# Varying a minibinder against a ricin B lectin domain

Our target was a ricin B lectin domain-containing protein from Actinomycetes.

Target sequence: MNRTLERALQAASATLATSAVMVGLSAPNAFAAENTWIKNLSSGGCVTARSDGNVMALGCNVGDPAQLWDRRDDRTIRRAHSNQCLDSNSAGDVYWLECNGGNHQKWLYEGRKVKNVATGMYLAQRPGYYWVVTNSSSTANRSDWEFFGGS

Starting binder: RRAKKAVFPNMTPAERRAFYKQAFKDFREEKRELKEELREAKEADGGDEEKAAGLRKDLKDQREDLKEVKEEAKEFRRQERERERRR

Predicted starting complex, target first:
């Protein structure tokens, strides 16, 4: 057990160390992934693109393509396999629309927080609503997200 | 600000009651968290007035959202009492 566990940890550490170095302080594109769900850790809801451009956190449904998002190398979060970007404005509205290359469509990841490059505001689900917004708080529980699934 | 609904039309009454109960708990927690974060932003080295202003807006939005959800919950309760009266 000790030797087998140690070898498994060494192999996993070597693979994870390569990935961890890529994910660590110097790893570019560490957050790129396709076909991911984005789950609010407070509500359990998944970020869902509505047909009218609105964005909500609704019950996670693996059969719903409107809940699949690609994190791209250019720091965009896009509806899976599309040129439709998650976007937020200074009022804190969150929506999706055609990708335009602007910083309102670019996101930074700080632990479980997702921060808009243009506004410095954090992706959140408001209490008592399904709507996803950005707001200024960097500590509120409703701004903790997990990306899961994908490749 | 967009007009919003707290619940969808196809929620059962039991699901809607649970939703409001959780929402009011979340509003209390959010208010507490925002007030503490605002205090910390004001105490930061040199003060972080941009962050503090944003958090004041977050608190204002929290109060407005709470008011709206309270009104929705009251209307739901009124409808429940009306159905019980007609039963």

Nothing was measured in a laboratory: every structure was computed, and every effect was judged from the predicted interface.

## 1. A6Q+E30D

We began with the starting binder as our template. Its A6, in the N-terminal loop, grazed target G128, Y129 and Y130, while E30, in helix 1, rested against target P127. On this prediction, A6Q+E30D would make binding stronger.

Q6 hydrogen-bonded to the target backbone at G128 and Y130 and lay against both tyrosines. D30 added contact with target A140 and a bond to the N141 backbone. Either residue's new bonds could explain the gain, and this variant became the template.

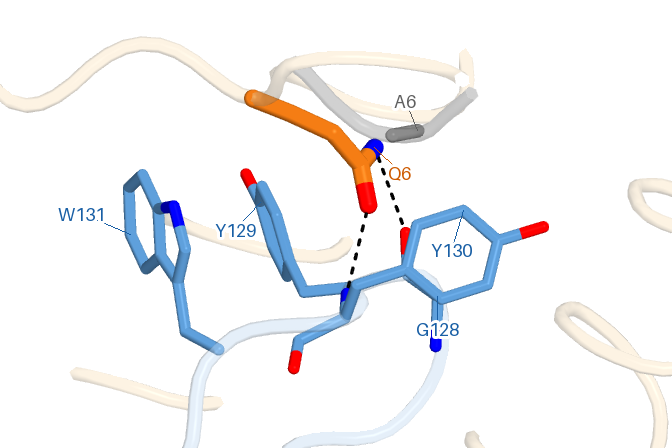
A6Q beside target G128 to W131, with the old side chain gray, the new one orange and target residues blue. In every panel, a dashed line is a polar contact in that particular model; the discussion ignores those that don't recur across predictions.

## 2. E68I+V69A

In helix 2, binder E68 hydrogen-bonded to target Y129, and V69 leaned on target G128 and Y129. When E68I+V69A was introduced into the template, predicted binding was greatly weakened.

Neither new residue kept steady contact, suggesting that the tyrosine needed its polar partner, its nonpolar cover, or both.

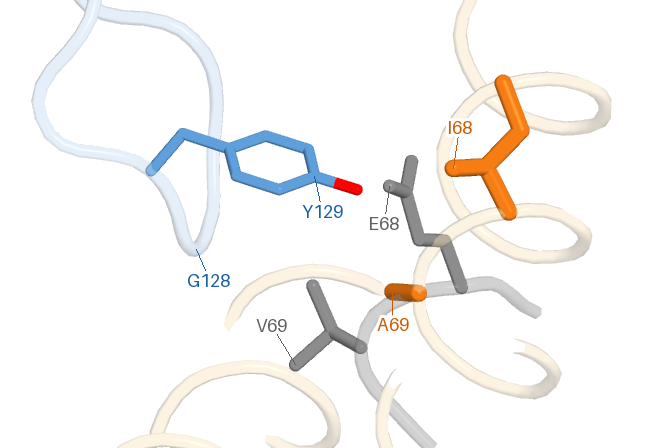
E68I+V69A with target G128 and Y129.

## 3. R2Y+D61Y

Binder R2 had no steady contact, and D61 only brushed target R126. The computed verdict on R2Y+D61Y was essentially unchanged binding.

Neither tyrosine found a firm partner. Binder K5 gained a hydrogen bond while Q6 lost one, perhaps an even trade. We kept the template.

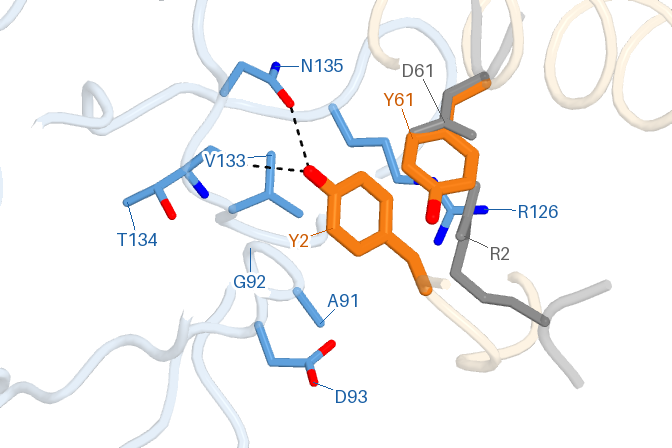
R2Y+D61Y with target residues including D93, R126 and V133.

## 4. Q6F+F8A

Back in the binder's loop, Q6 held the target backbone and F8 lay against target Y130. By this prediction, Q6F+F8A would make binding weaker.

Both new residues made only glancing contact, and binder P9 and F19 lost target Y130. Phenylalanine cannot supply glutamine's side-chain hydrogen bonds, and alanine covers little of a ring, so either could have contributed.

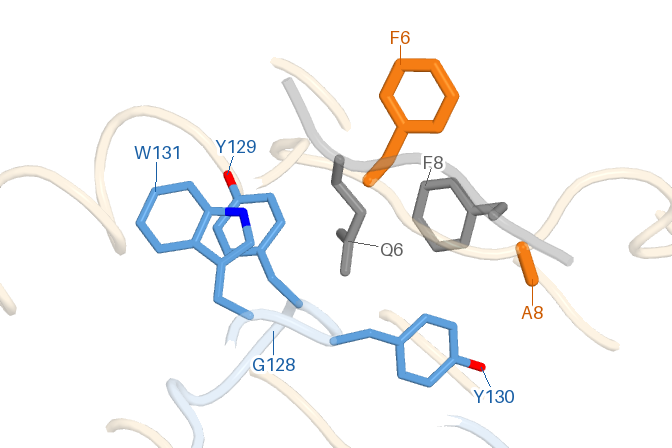
Q6F+F8A beside target G128 to W131.

## 5. F19L+E68D

Binder F19 sat against target G128 and Y130, while E68 bonded to target Y129. With F19L+E68D in the template, modelled binding was sharply weakened.

The pose shifted. L19 retained only target Y130, and D68 scarcely reached Y129. Possibly these smaller side chains could not span the gap.

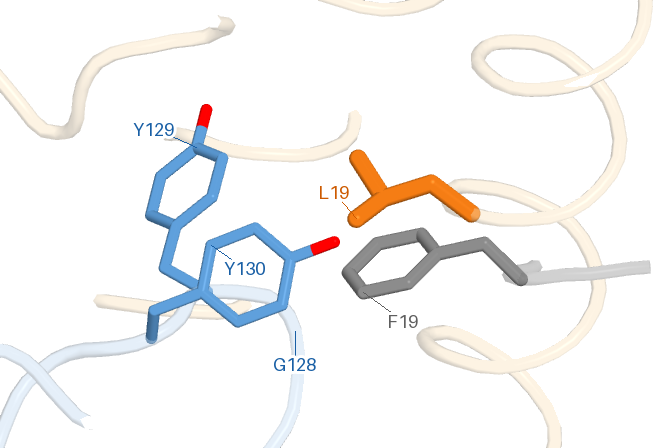
F19L with target G128, Y129 and Y130.

## 6. F19L+E33D

Here the same F19 replacement came with one at binder E33, which touched target A140. The predicted verdict on F19L+E33D was greatly reduced binding.

Both new residues merely skimmed the target, and binder Q6 lost its backbone bonds. We might suspect that F19's ring supported that arrangement, although F19L was never tested alone.

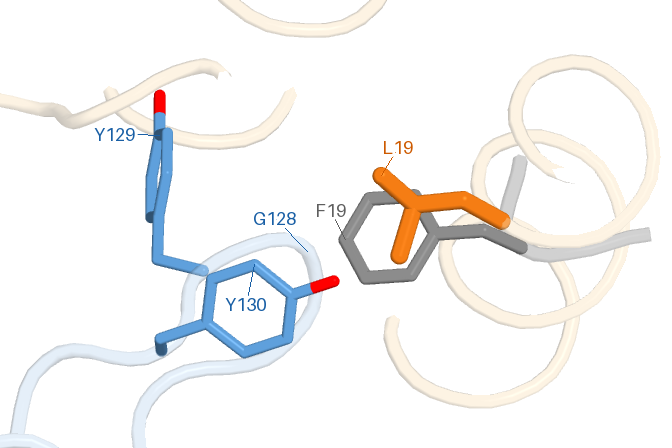
F19L in this variant, beside target G128 to Y130.

## 7. M11E+E33L+G47K+D61Y

Binder M11 grazed target Y130, E33 met target A140, D61 brushed target R126, and G47 had no steady partner. On this prediction, the four replacements would make binding stronger.

E11 hydrogen-bonded to target Y130, and L33 covered target T139 and A140, whose methyl groups suit leucine. Binder R1, K5 and V7 also gained contacts at target V133 or W131. K47 and Y61 made no lasting contact, so the other two replacements seemed likelier contributors. All four went into the new template.

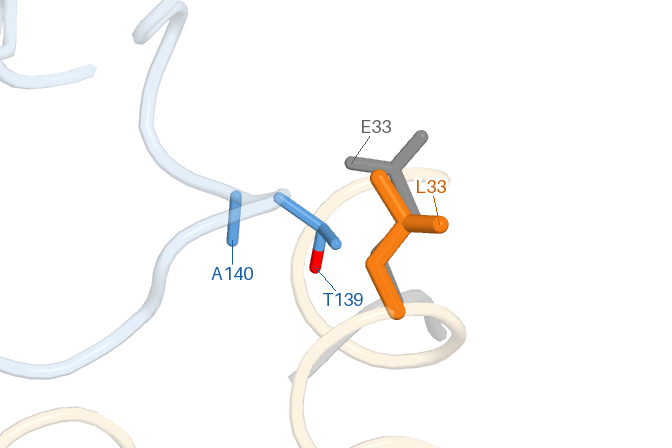
E33L with target T139 and A140.

## 8. D26Q+F27T+E37N+L55Y

Binder D26 formed a salt bridge with target R142, and F27 covered target P127 and G128. E37 hydrogen-bonded to target S137, S138 and T139, while L55 touched that same S137. When these four replacements entered the template, predicted binding was severely weakened.

The variant could not be placed reliably. Lost charge, aromatic surface or reach might each have mattered.

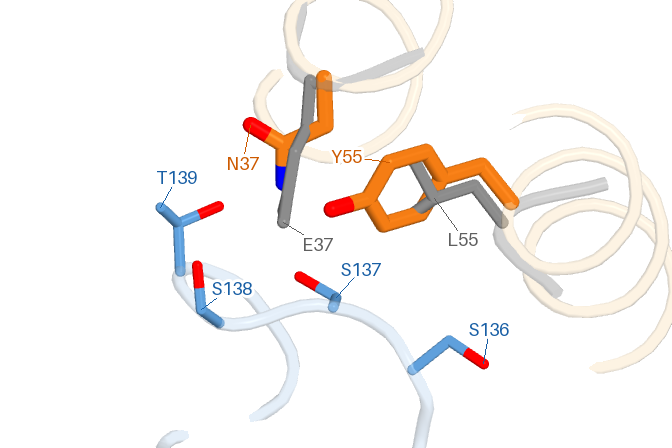
E37N+L55Y laid onto the template's pose, beside target S136 to T139.

## 9. D45L+R87Q

Neither D45 nor R87, both in binder loops, had a steady target contact. The computed verdict on D45L+R87Q was greatly reduced binding.

No dependable pose emerged, and the contacts did not explain why.

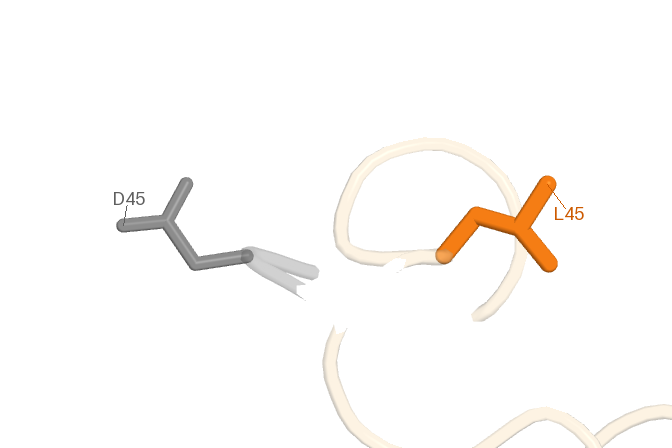
D45L laid onto the template's pose, with no target residue close enough to draw.

## 10. A53K+K57Q

Binder A53 and K57, in helix 2, did not engage the target. As predicted here, A53K+K57Q would make binding about the same.

The new residues stayed unengaged too, which probably explains it. The template stood.

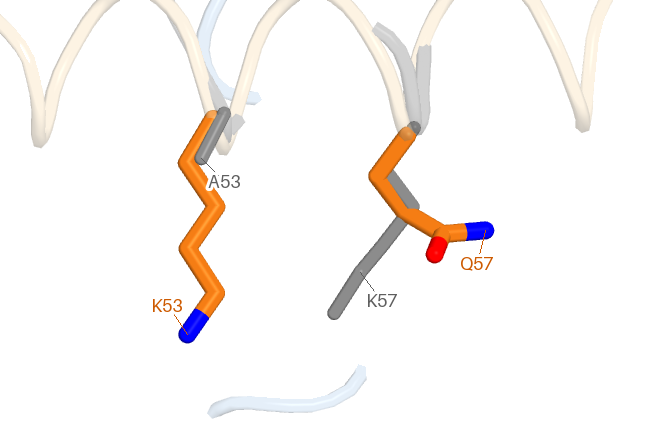
A53K+K57Q, with no target residue nearby.

## 11. E75K+E84R

Farther along that helix, E75 and E84 also lacked target partners. When E75K+E84R was introduced, modelled binding was left essentially unchanged.

Neither reversed charge found a contact, so charge there apparently mattered little. Again we kept the template.

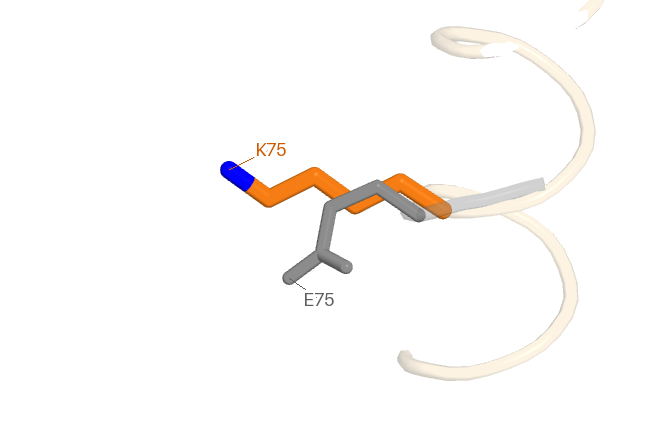
E75K, with no target residue in range.

## 12. R1W+P9F+E11Q+D58Q

Binder R1 touched target V133, near the like-charged R126. P9 nestled against target L58 and Y130, E11 bonded to that tyrosine, and D58 gripped the target backbone at S136 and S137. The predicted verdict on replacing all four was much reduced binding.

Without a trustworthy pose, we could only guess at crowding by the new rings or disrupted hydrogen bonds.

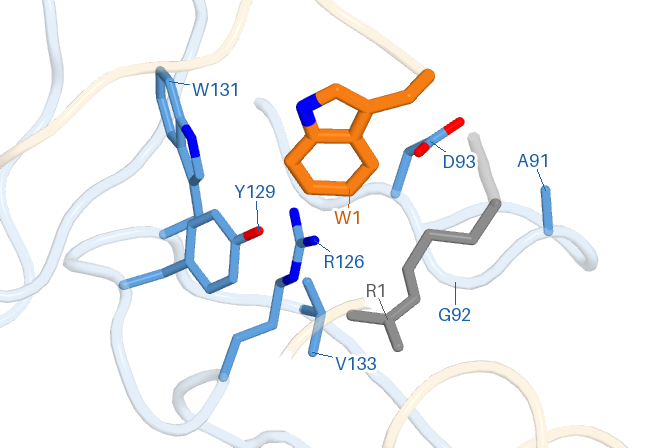
R1W laid onto the template's pose, near target R126, W131 and V133.

## 13. E11R+A23N+D26F+D65E

Binder E11 bonded to target Y130, and A23 grazed target G128. D26 and D65 formed salt bridges with target R142 and R126, respectively. On this prediction, the replacements would make binding far weaker.

Yet R11 and E65 kept their partners, and N23 bonded to the target's G128 backbone. F26 traded the salt bridge for target P127, while binder R1 and K5 lost contacts. Those losses may have outweighed the gains.

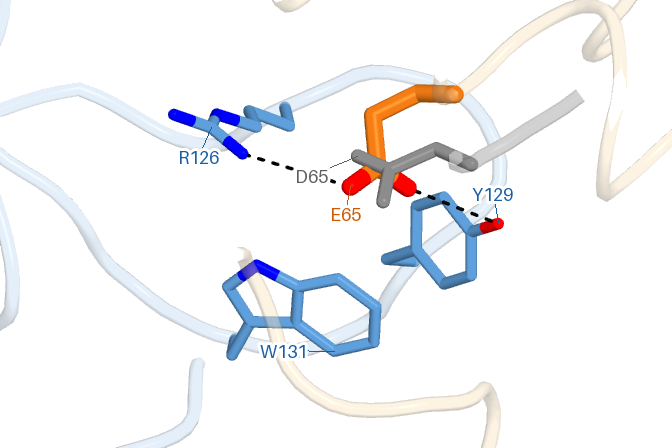
D65E with target R126, Y129 and W131.

## 14. R1E+D65Q

Recall that binder R1 touched target V133 and D65 paired with target R126. Once R1E+D65Q was introduced, predicted binding was weakened.

E1 only brushed target D93, another acid. Q65 still lay against target R126 and Y129, but without a salt bridge. Either change in charge could have been responsible.

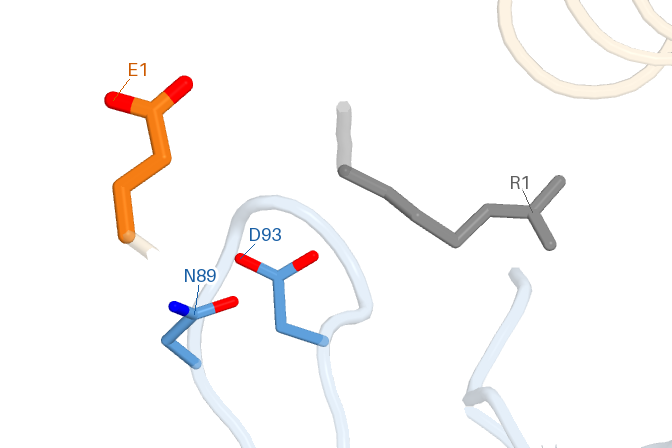
R1E with target N89 and D93.

## 15. K5E+Q62N

Binder K5 bonded through its backbone to target W131, while Q62 had no steady contact. The computed verdict on K5E+Q62N was roughly unchanged binding.

E5 lost that bond and binder Q6 loosened, but binder D26 and Y61 gained contact with target P127 and R126, perhaps compensating. The template stayed.

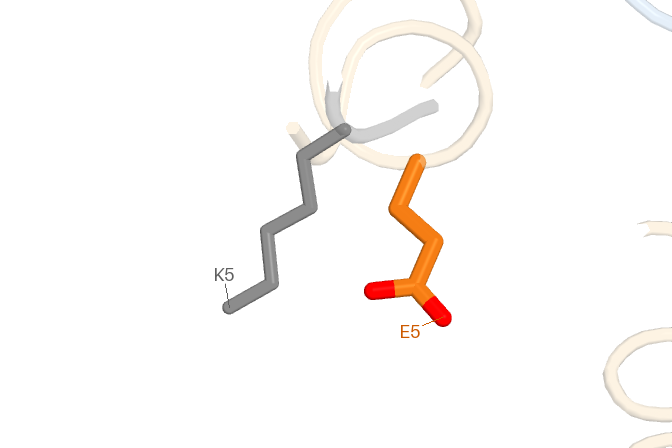
K5E, with no target residue close enough to show.

## 16. L34T+Q62N

Binder L34 rested on target A140, and Q62 was unengaged. On this prediction, L34T+Q62N would make binding little different.

T34 only skimmed target S137, N62 stayed free, and binder L55 picked up target S136. L34's contact seemed dispensable, but neither replacement was kept.

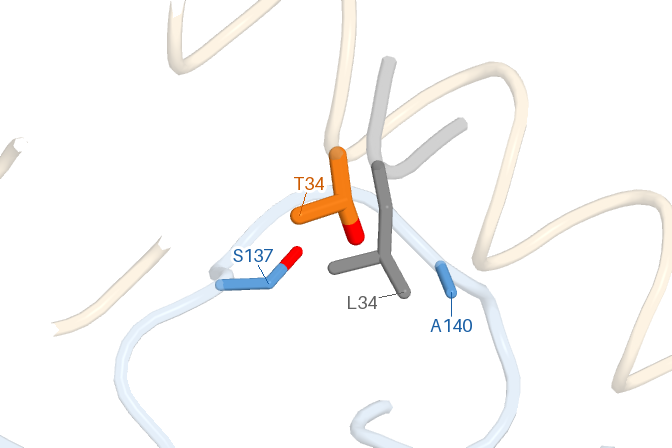
L34T with target S137 and A140.

## 17. F19Y+D58S

Binder F19 covered target G128 to Y130, and D58 held the target backbone at S136 and S137. When F19Y+D58S was introduced, predicted binding was greatly weakened.

Y19 gained a bond to the target's Y129 backbone, but S58 lost aspartate's bonds, probably for lack of reach. The binder's loop also lost contacts with target W131 and V133, and we could not assign the cost to either replacement.

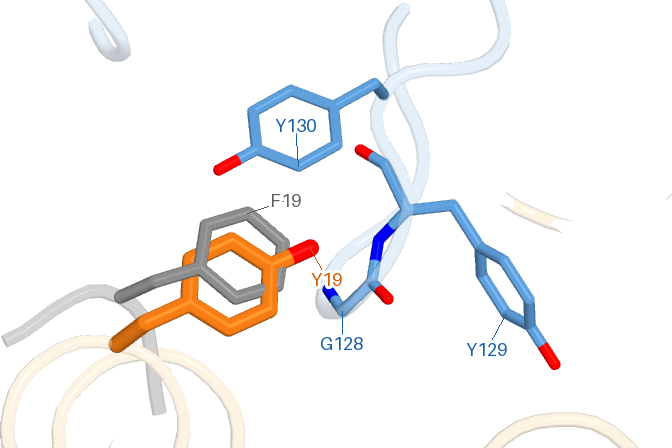
F19Y with target G128, Y129 and Y130.

## What this target wants from a binder

The best design was variant 7, carrying A6Q+M11E+E30D+E33L+G47K+D61Y. Its interface was modelled with confidence, and it was predicted to bind better than the start.

Final binder: RRAKKQVFPNETPAERRAFYKQAFKDFREDKRLLKEELREAKEADGKDEEKAAGLRKDLKYQREDLKEVKEEAKEFRRQERERERRR

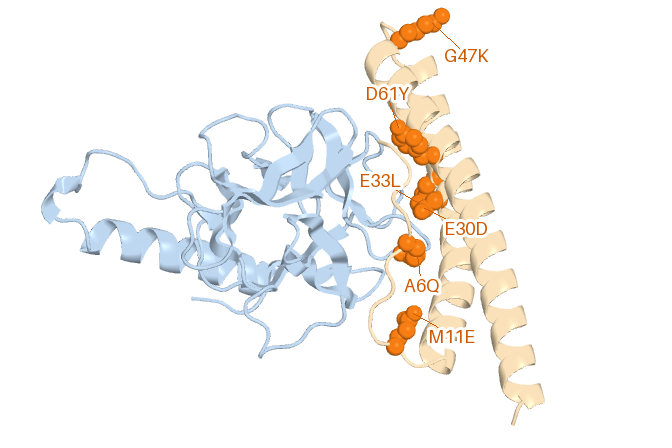
The final complex, with the target pale blue, the binder pale orange and side chains that differ from the start as orange spheres.

So what should we take away? Around the target's P127 to W131 loop, the predictions favored mixing hydrogen bonds with nonpolar cover. In the binder, that meant glutamine at 6, glutamates at 11 and 68, phenylalanines at 19 and 27, proline at 9 and valine at 69.

Along target S136 to N141, they favored binder acids at 30, 37 and 58, accepting bonds from backbone and hydroxyl groups, with leucine at 33. They also favored binder aspartates at 26 and 65, opposite target R142 and R126.

They argued against shrinking binder 19, 68 or 69, removing the acids at 26, 37, 58 or 65, and adding rings at 1, 6 or 9. Noncontacting positions on helix 2 were tolerant, though D45L+R87Q warned that lacking a contact did not make a position safe. Because replacements always came in groups, each single-position preference remains an inference.